Designing a minibinder for a GCN5-related N-acetyltransferase

The surface our binder covers is a stretch of beta strands, rich in hydrophobic side chains and bordered by loops and helices that carry charged ones. It belongs to a GCN5-related N-acetyltransferase from Cyanophyceae.

Here is the target: MQRHFAQLNNGTGLWAIALKDSREIVGTIILIQLRDEKENLTQDYEIGWHLKKSAWGKGYATEAAKAILDYGFNTLKLPVIYAIARSENVRSLRVIQRLGMIPIGRTNRYYKMELEMFKLEAPKEQTHE

And here is the starting binder, a helical protein of 86 residues: SGLTPEEERELAEAEAALEKSNNAIEAIQLGKATAEERAEVLLGLISLPQYRPLIRKAKTIYDLGRIWKIMVARIDELEDKEEAGN

Every structure and every effect on binding I describe is computed, not measured. Edits are always to the binder, which meets the target through helices 1 and 4.

1. We begin with L18->I/W68->N/K69->S. L18 has no steady contact, W68 lies against target residues including L14, T28, I30 and H50, and K69 forms a salt bridge with target E46. Predicted binding drops sharply, and the binder cannot be placed reliably. Losing a broad ring and a charge pair together is the likely cause.

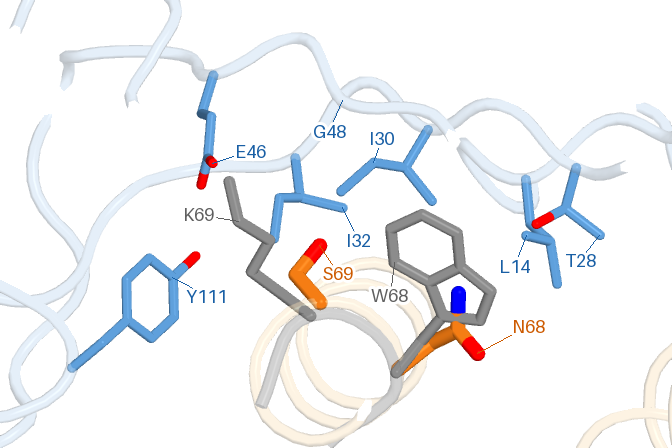
W68->N/K69->S, with old side chains gray, new ones orange, and target residues including L14, T28 and E46 blue. Only one of the repeated predictions is pictured each time, with dashes for its possible hydrogen bonds; the discussion ignores those that don't recur across predictions.

2. Next is D63->L/R66->L/D76->S. D63 and R66 pair with target R35 and E39 respectively, while D76 hydrogen-bonds to target N89. This goes down as a large predicted regression from the best design so far. No dependable pose emerges, perhaps because so much polar pairing goes at once.

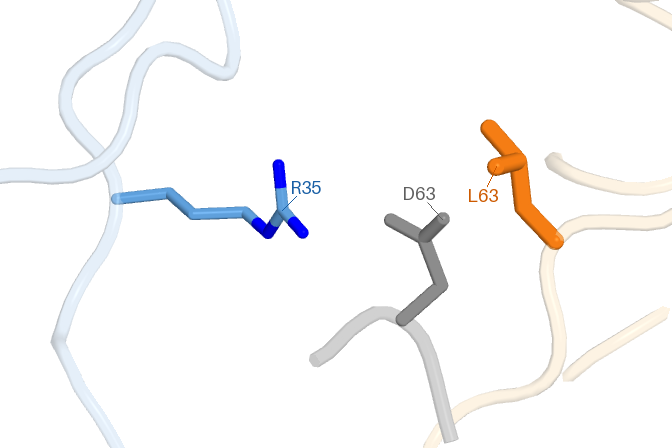
D63->L, overlaid on the earlier pose, beside target R35.

3. Now take I28->L/D63->G/V72->A. I28 has no regular partner, D63 pairs with target R35, and V72 rests on target H50. Seemingly, this candidate's modelled affinity is far lower. Its placement is uncertain; smaller side chains offer less contact, and glycine may also loosen helix 4.

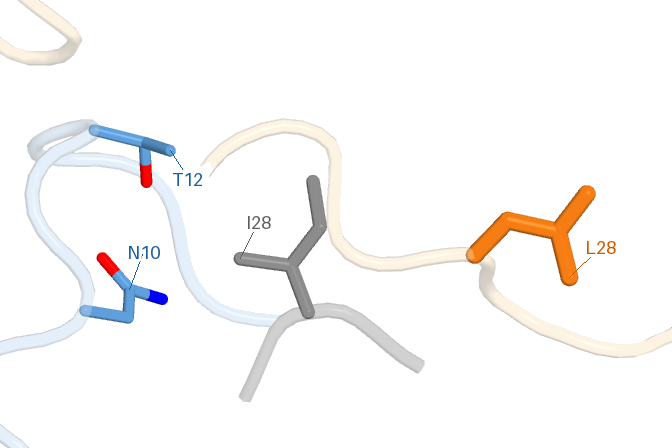
I28->L, overlaid on the earlier pose, near target N10 and T12.

4. In N22->H/G65->M, N22 starts without a steady contact and G65 just grazes target I32. Our model suggests that the pair greatly hinders recognition. The binder finds no convincing position, and the sparse original contacts don't explain why.

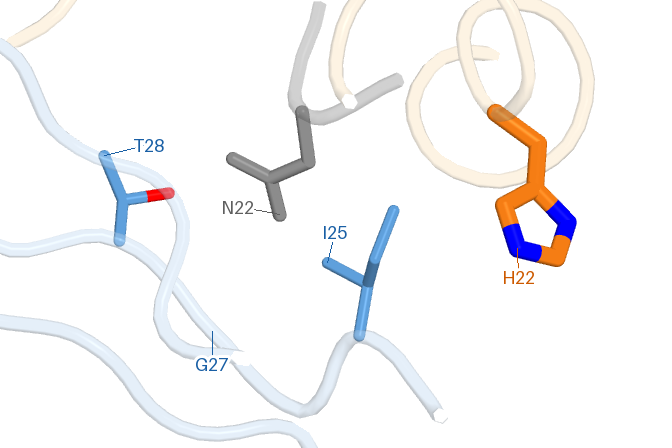
N22->H, overlaid on the earlier pose, near target I25, G27 and T28.

5. E26->I/K69->E changes residues that form salt bridges with target R23 and E46 respectively. Here's my read on the prediction: probably a large loss in affinity. There is no trustworthy pose, but an acid facing target E46 would plausibly turn attraction into repulsion.

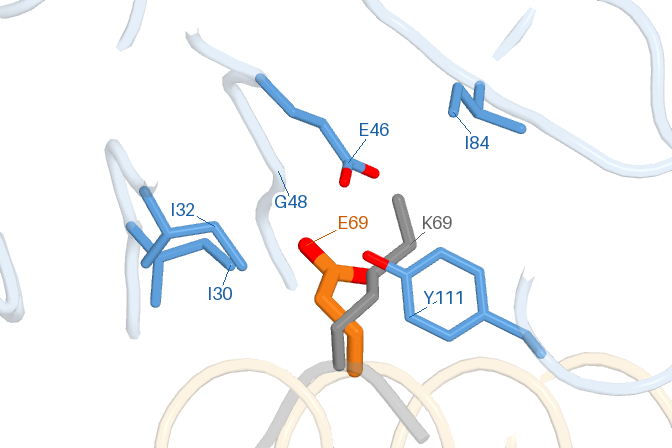
K69->E among target I30, I32, E46, I84 and Y111.

6. Consider I28->H/R66->H/E79->D. I28 has no steady partner, R66 meets target R35 and E39, and E79 engages target H50, W56 and R91. Given these edits, predicted binding drops. H28 reaches target F5, and H66 sits against target R35 and Y111. The shorter D79 trades target H50 and R91 for K53, which may be the costly part.

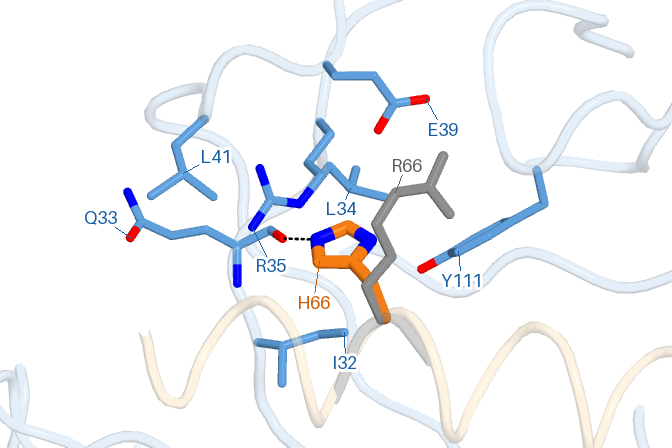
R66->H with target R35, E39, L41 and Y111.

7. R66->H/W68->Q alters the partner of target E39 and the ring covering the target's strands. The computed verdict is little change from the best design so far. In a shifted pose, H66 leans on target R35 and Y111, while Q68 only brushes target L14 and T28. Despite its extensive contacts, the tryptophan appears replaceable.

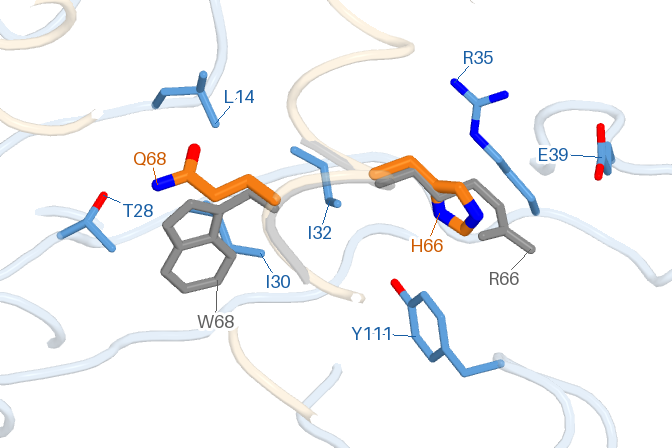
R66->H/W68->Q with target L14, T28, R35 and Y111.

8. N22->A/L30->M edits helix 1 residues that lack steady target contacts. Modelled affinity seems about the same. The binder shifts, M30 meets target H4, and A22 skims the surface around target T28. These contacts apparently add little.

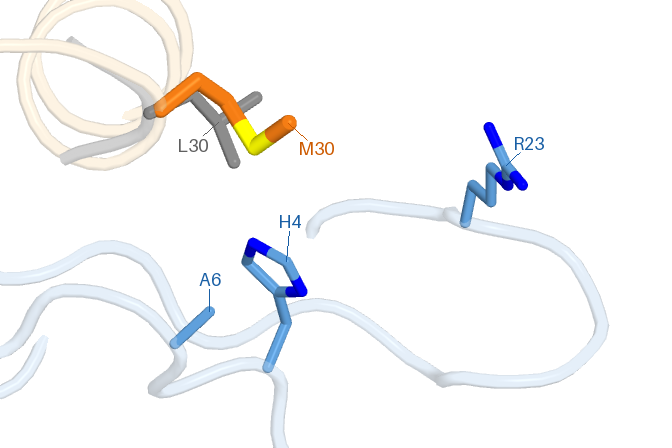
L30->M near target H4, A6 and R23.

9. We turn to N22->E/R66->A/A73->F. N22 is unengaged, R66 pairs with target E39, and A73 lightly touches target M113. Our model suggests that recognition is hardly affected. The pose moves, E22 hydrogen-bonds to target T28, and F73 covers target R86, Y111, M113 and L115. Those gains may be offset by losing R66's salt bridge and W68's hydrogen bond to target T28.

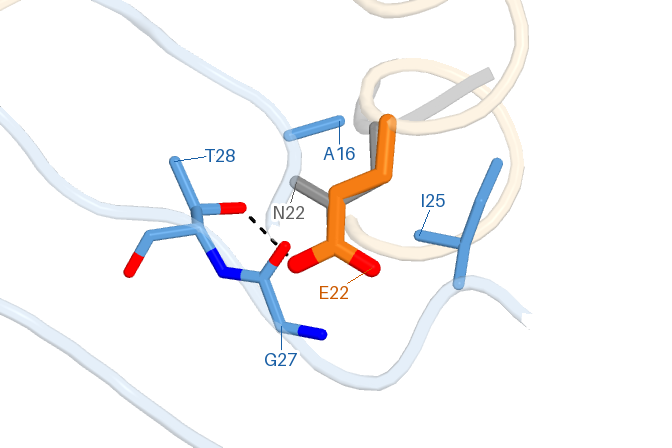
N22->E beside target A16, I25, G27 and T28.

10. Y51->F/G65->R changes a helix 3 residue with no steady contact, and the glycine by target I32. My read is probably a large loss in predicted affinity. No reliable pose results. Arginine may sit badly near target R35, though the edits aren't separated.

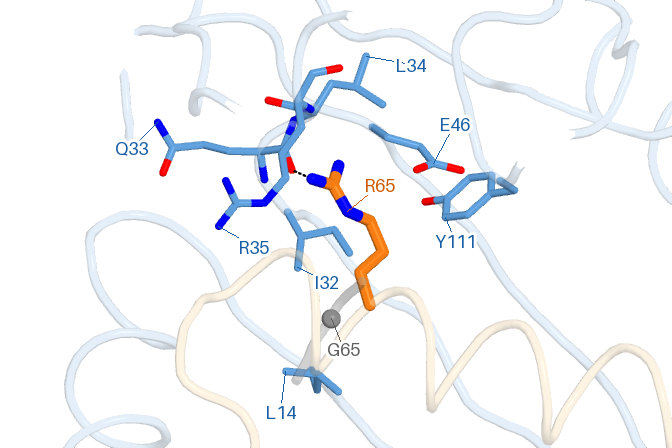
G65->R among target L14, I32, R35 and E46.

11. N22->D/D63->E/G65->Q changes the unengaged N22, the partner of target R35, and that same glycine. Predicted binding stays roughly level. D22 grazes the target's E63, while the binder's E63 holds no steady contact. Q65 rests on target I32 and hydrogen-bonds to the backbone of target G13, perhaps making up for the lost salt bridge.

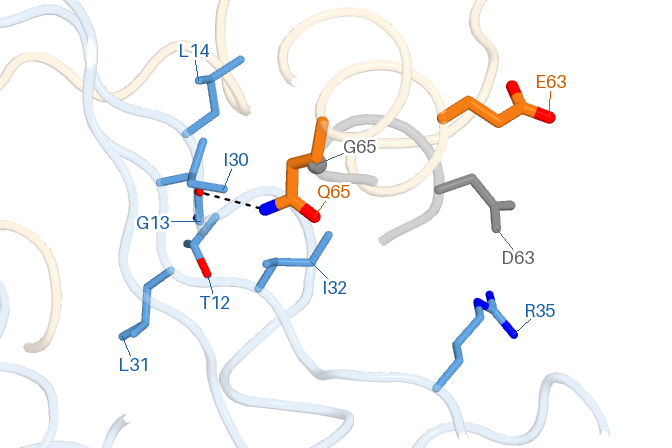
D63->E/G65->Q with target G13, I32 and R35.

12. D76->A/E79->D/E82->W edits the acidic end of helix 4. D76 contacts target N89, E79 meets target H50, W56 and R91, and E82 pairs with target K53. We enter this as a large predicted regression. The binder cannot be confidently placed, which suggests that this basic edge of the target needs acids within reach.

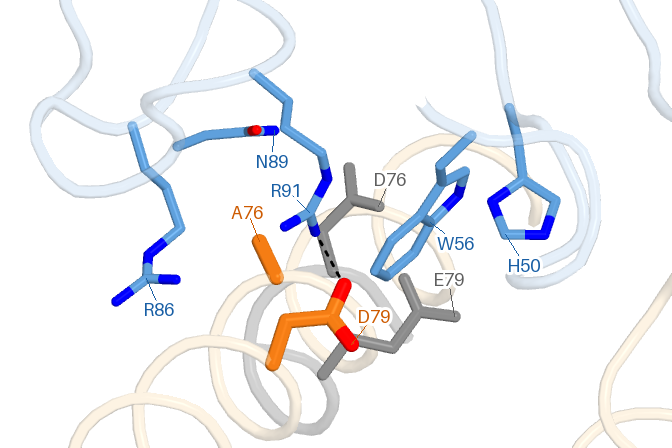
D76->A/E79->D with target H50, W56, R86, N89 and R91.

13. Now comes R66->H/K69->R. R66 pairs with target E39 but lies near the like-charged target R35; K69 engages target E46, I84 and Y111. Seemingly, modelled affinity is higher, and both edits are carried forward. In a shifted pose, H66 rests on target R35. R69 keeps the salt bridge and the hydrogen bond to target I84's backbone, and adds packing on target I32. Since R66->H accompanies no gain earlier, I suspect that R69's broad guanidinium group is what helps.

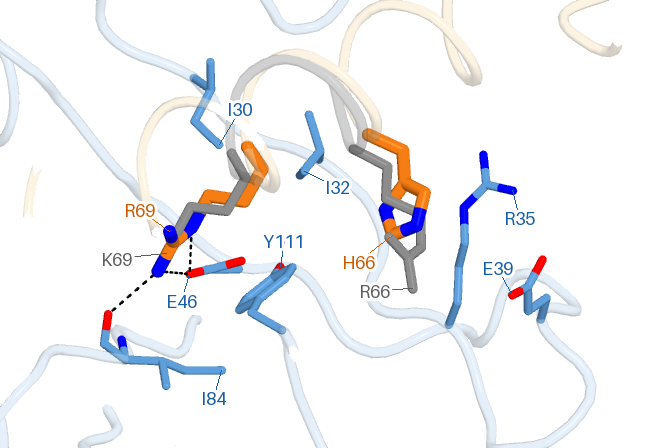
R66->H/K69->R with target I32, R35, E46, I84 and Y111.

14. Next is E26->F/W68->R. By now E26 lies on target A16 and I25, and W68 on target T28, I30, W49 and H50. Our model suggests that the pair enhances recognition, so both edits stay. F26 extends its packing to target A18, and R68 hydrogen-bonds to target T28. A ring probably suits the nonpolar patch better than glutamate does, but either edit could be responsible.

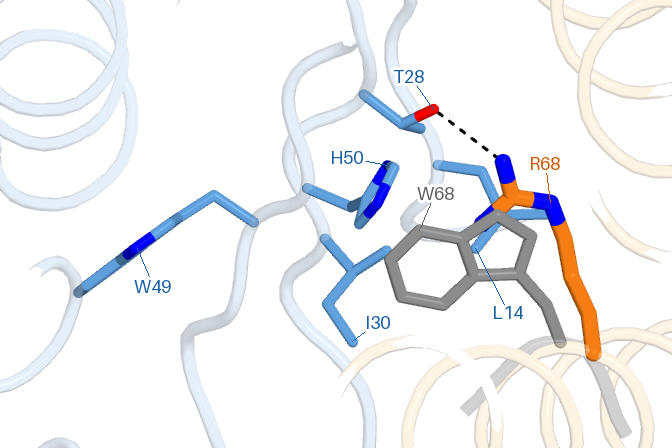
W68->R with target L14, T28, I30, W49 and H50.

15. In L45->E/G65->Y/A73->F, L45 has no steady contact, G65 grazes target L14, and A73 touches target Y111 and M113. Here's my read on the prediction: probably a large gain in affinity, and all three edits are kept. The pose shifts and E45 remains unengaged. Y65 lies against target L8, G13 and I32, and F73 against target I84, Y111, M113 and L115. The rings plausibly fill space that tiny residues leave open. Still, candidate 9 carries F73 without a gain, so context seems to matter.

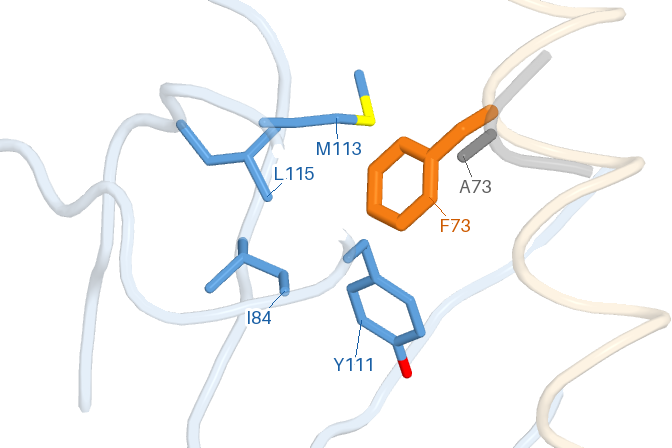
A73->F among target I84, Y111, M113 and L115.

16. L30->V/R69->K changes the unengaged L30 and the arginine contacting target E46, I84 and Y111. Predicted binding drops steeply against the best design so far. V30 makes no steady contact. K69 keeps the salt bridge but lacks the backbone hydrogen bond, and helix 1 loses packing on target L14 and W15. This supports a preference for arginine, although valine, a poorer helix former, could contribute.

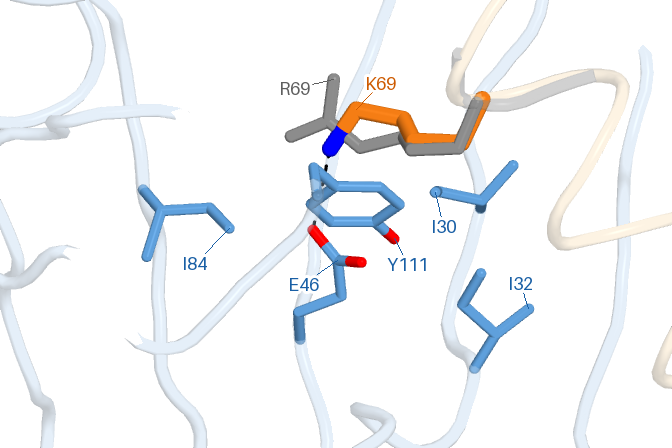
R69->K with target I30, I32, E46, I84 and Y111.

17. Take D63->E/R68->L. D63 pairs with target R35, while R68 touches target L14 and hydrogen-bonds to target T28. This counts as a large computed regression. The binder shifts, E63 scarcely reaches target R35, and L68 keeps the packing without the hydrogen bond. Losing both polar links may be too much, though candidate 11 tolerates D63->E.

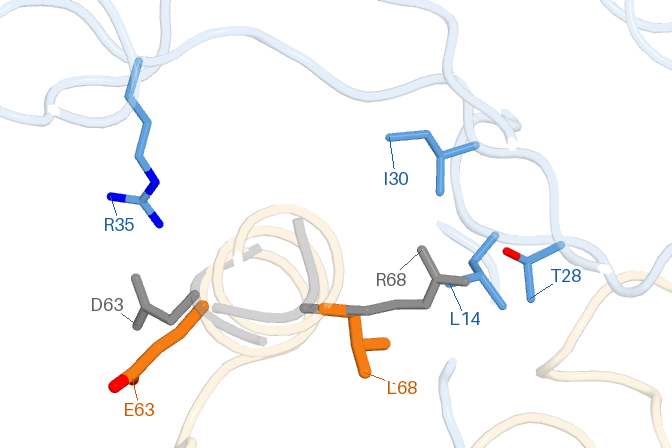
D63->E/R68->L with target L14, T28, I30 and R35.

18. In H66->E/I70->V, H66 starts against target R35 and Y111, and I70 just brushes that tyrosine. Predicted affinity seems about the same, and the edits are not kept. E66 still rests on target Y111 and V70 still grazes it, suggesting that both positions have some latitude.

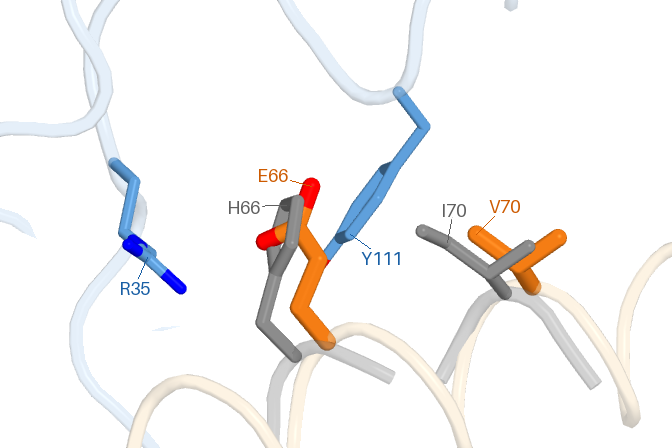
H66->E/I70->V beside target R35 and Y111.

The overall best is candidate 15, which carries E26->F/L45->E/G65->Y/R66->H/W68->R/K69->R/A73->F. Its interface is confidently modelled, and it is predicted to bind far better than the start.

Its sequence is: SGLTPEEERELAEAEAALEKSNNAIFAIQLGKATAEERAEVLLGEISLPQYRPLIRKAKTIYDLYHIRRIMVFRIDELEDKEEAGN

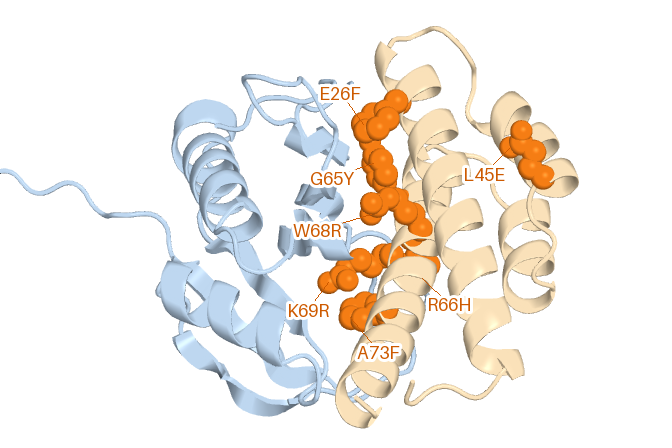
The whole final complex, with the target pale blue, the binder pale orange, and side chains that differ from the start as orange spheres.

So what does this target want? The edits come in groups, so single assignments are inferences. The predictions favor a helix 4 with arginine at 69, reaching target E46 and the backbone of target I84. On either side they favor aromatic rings: tyrosine at 65 against target L8 and I32, and phenylalanine at 73 against target Y111 and M113. They also favor phenylalanine at binder position 26, over target W15 and A16, together with arginine at 68, hydrogen-bonded to target T28.

Around that core, they favor keeping the binder's acids: D63 for target R35, and D76, E79, D80 and E82 for the target edge bearing K53, R86, N89 and R91. Binder position 66 is comparatively forgiving. They argue against a short or acidic residue at 69, against stripping or shortening those outer acids, and, more tentatively, against leucine at 68. Nor do they reward bulk alone at 65, where methionine and arginine both accompany large predicted losses.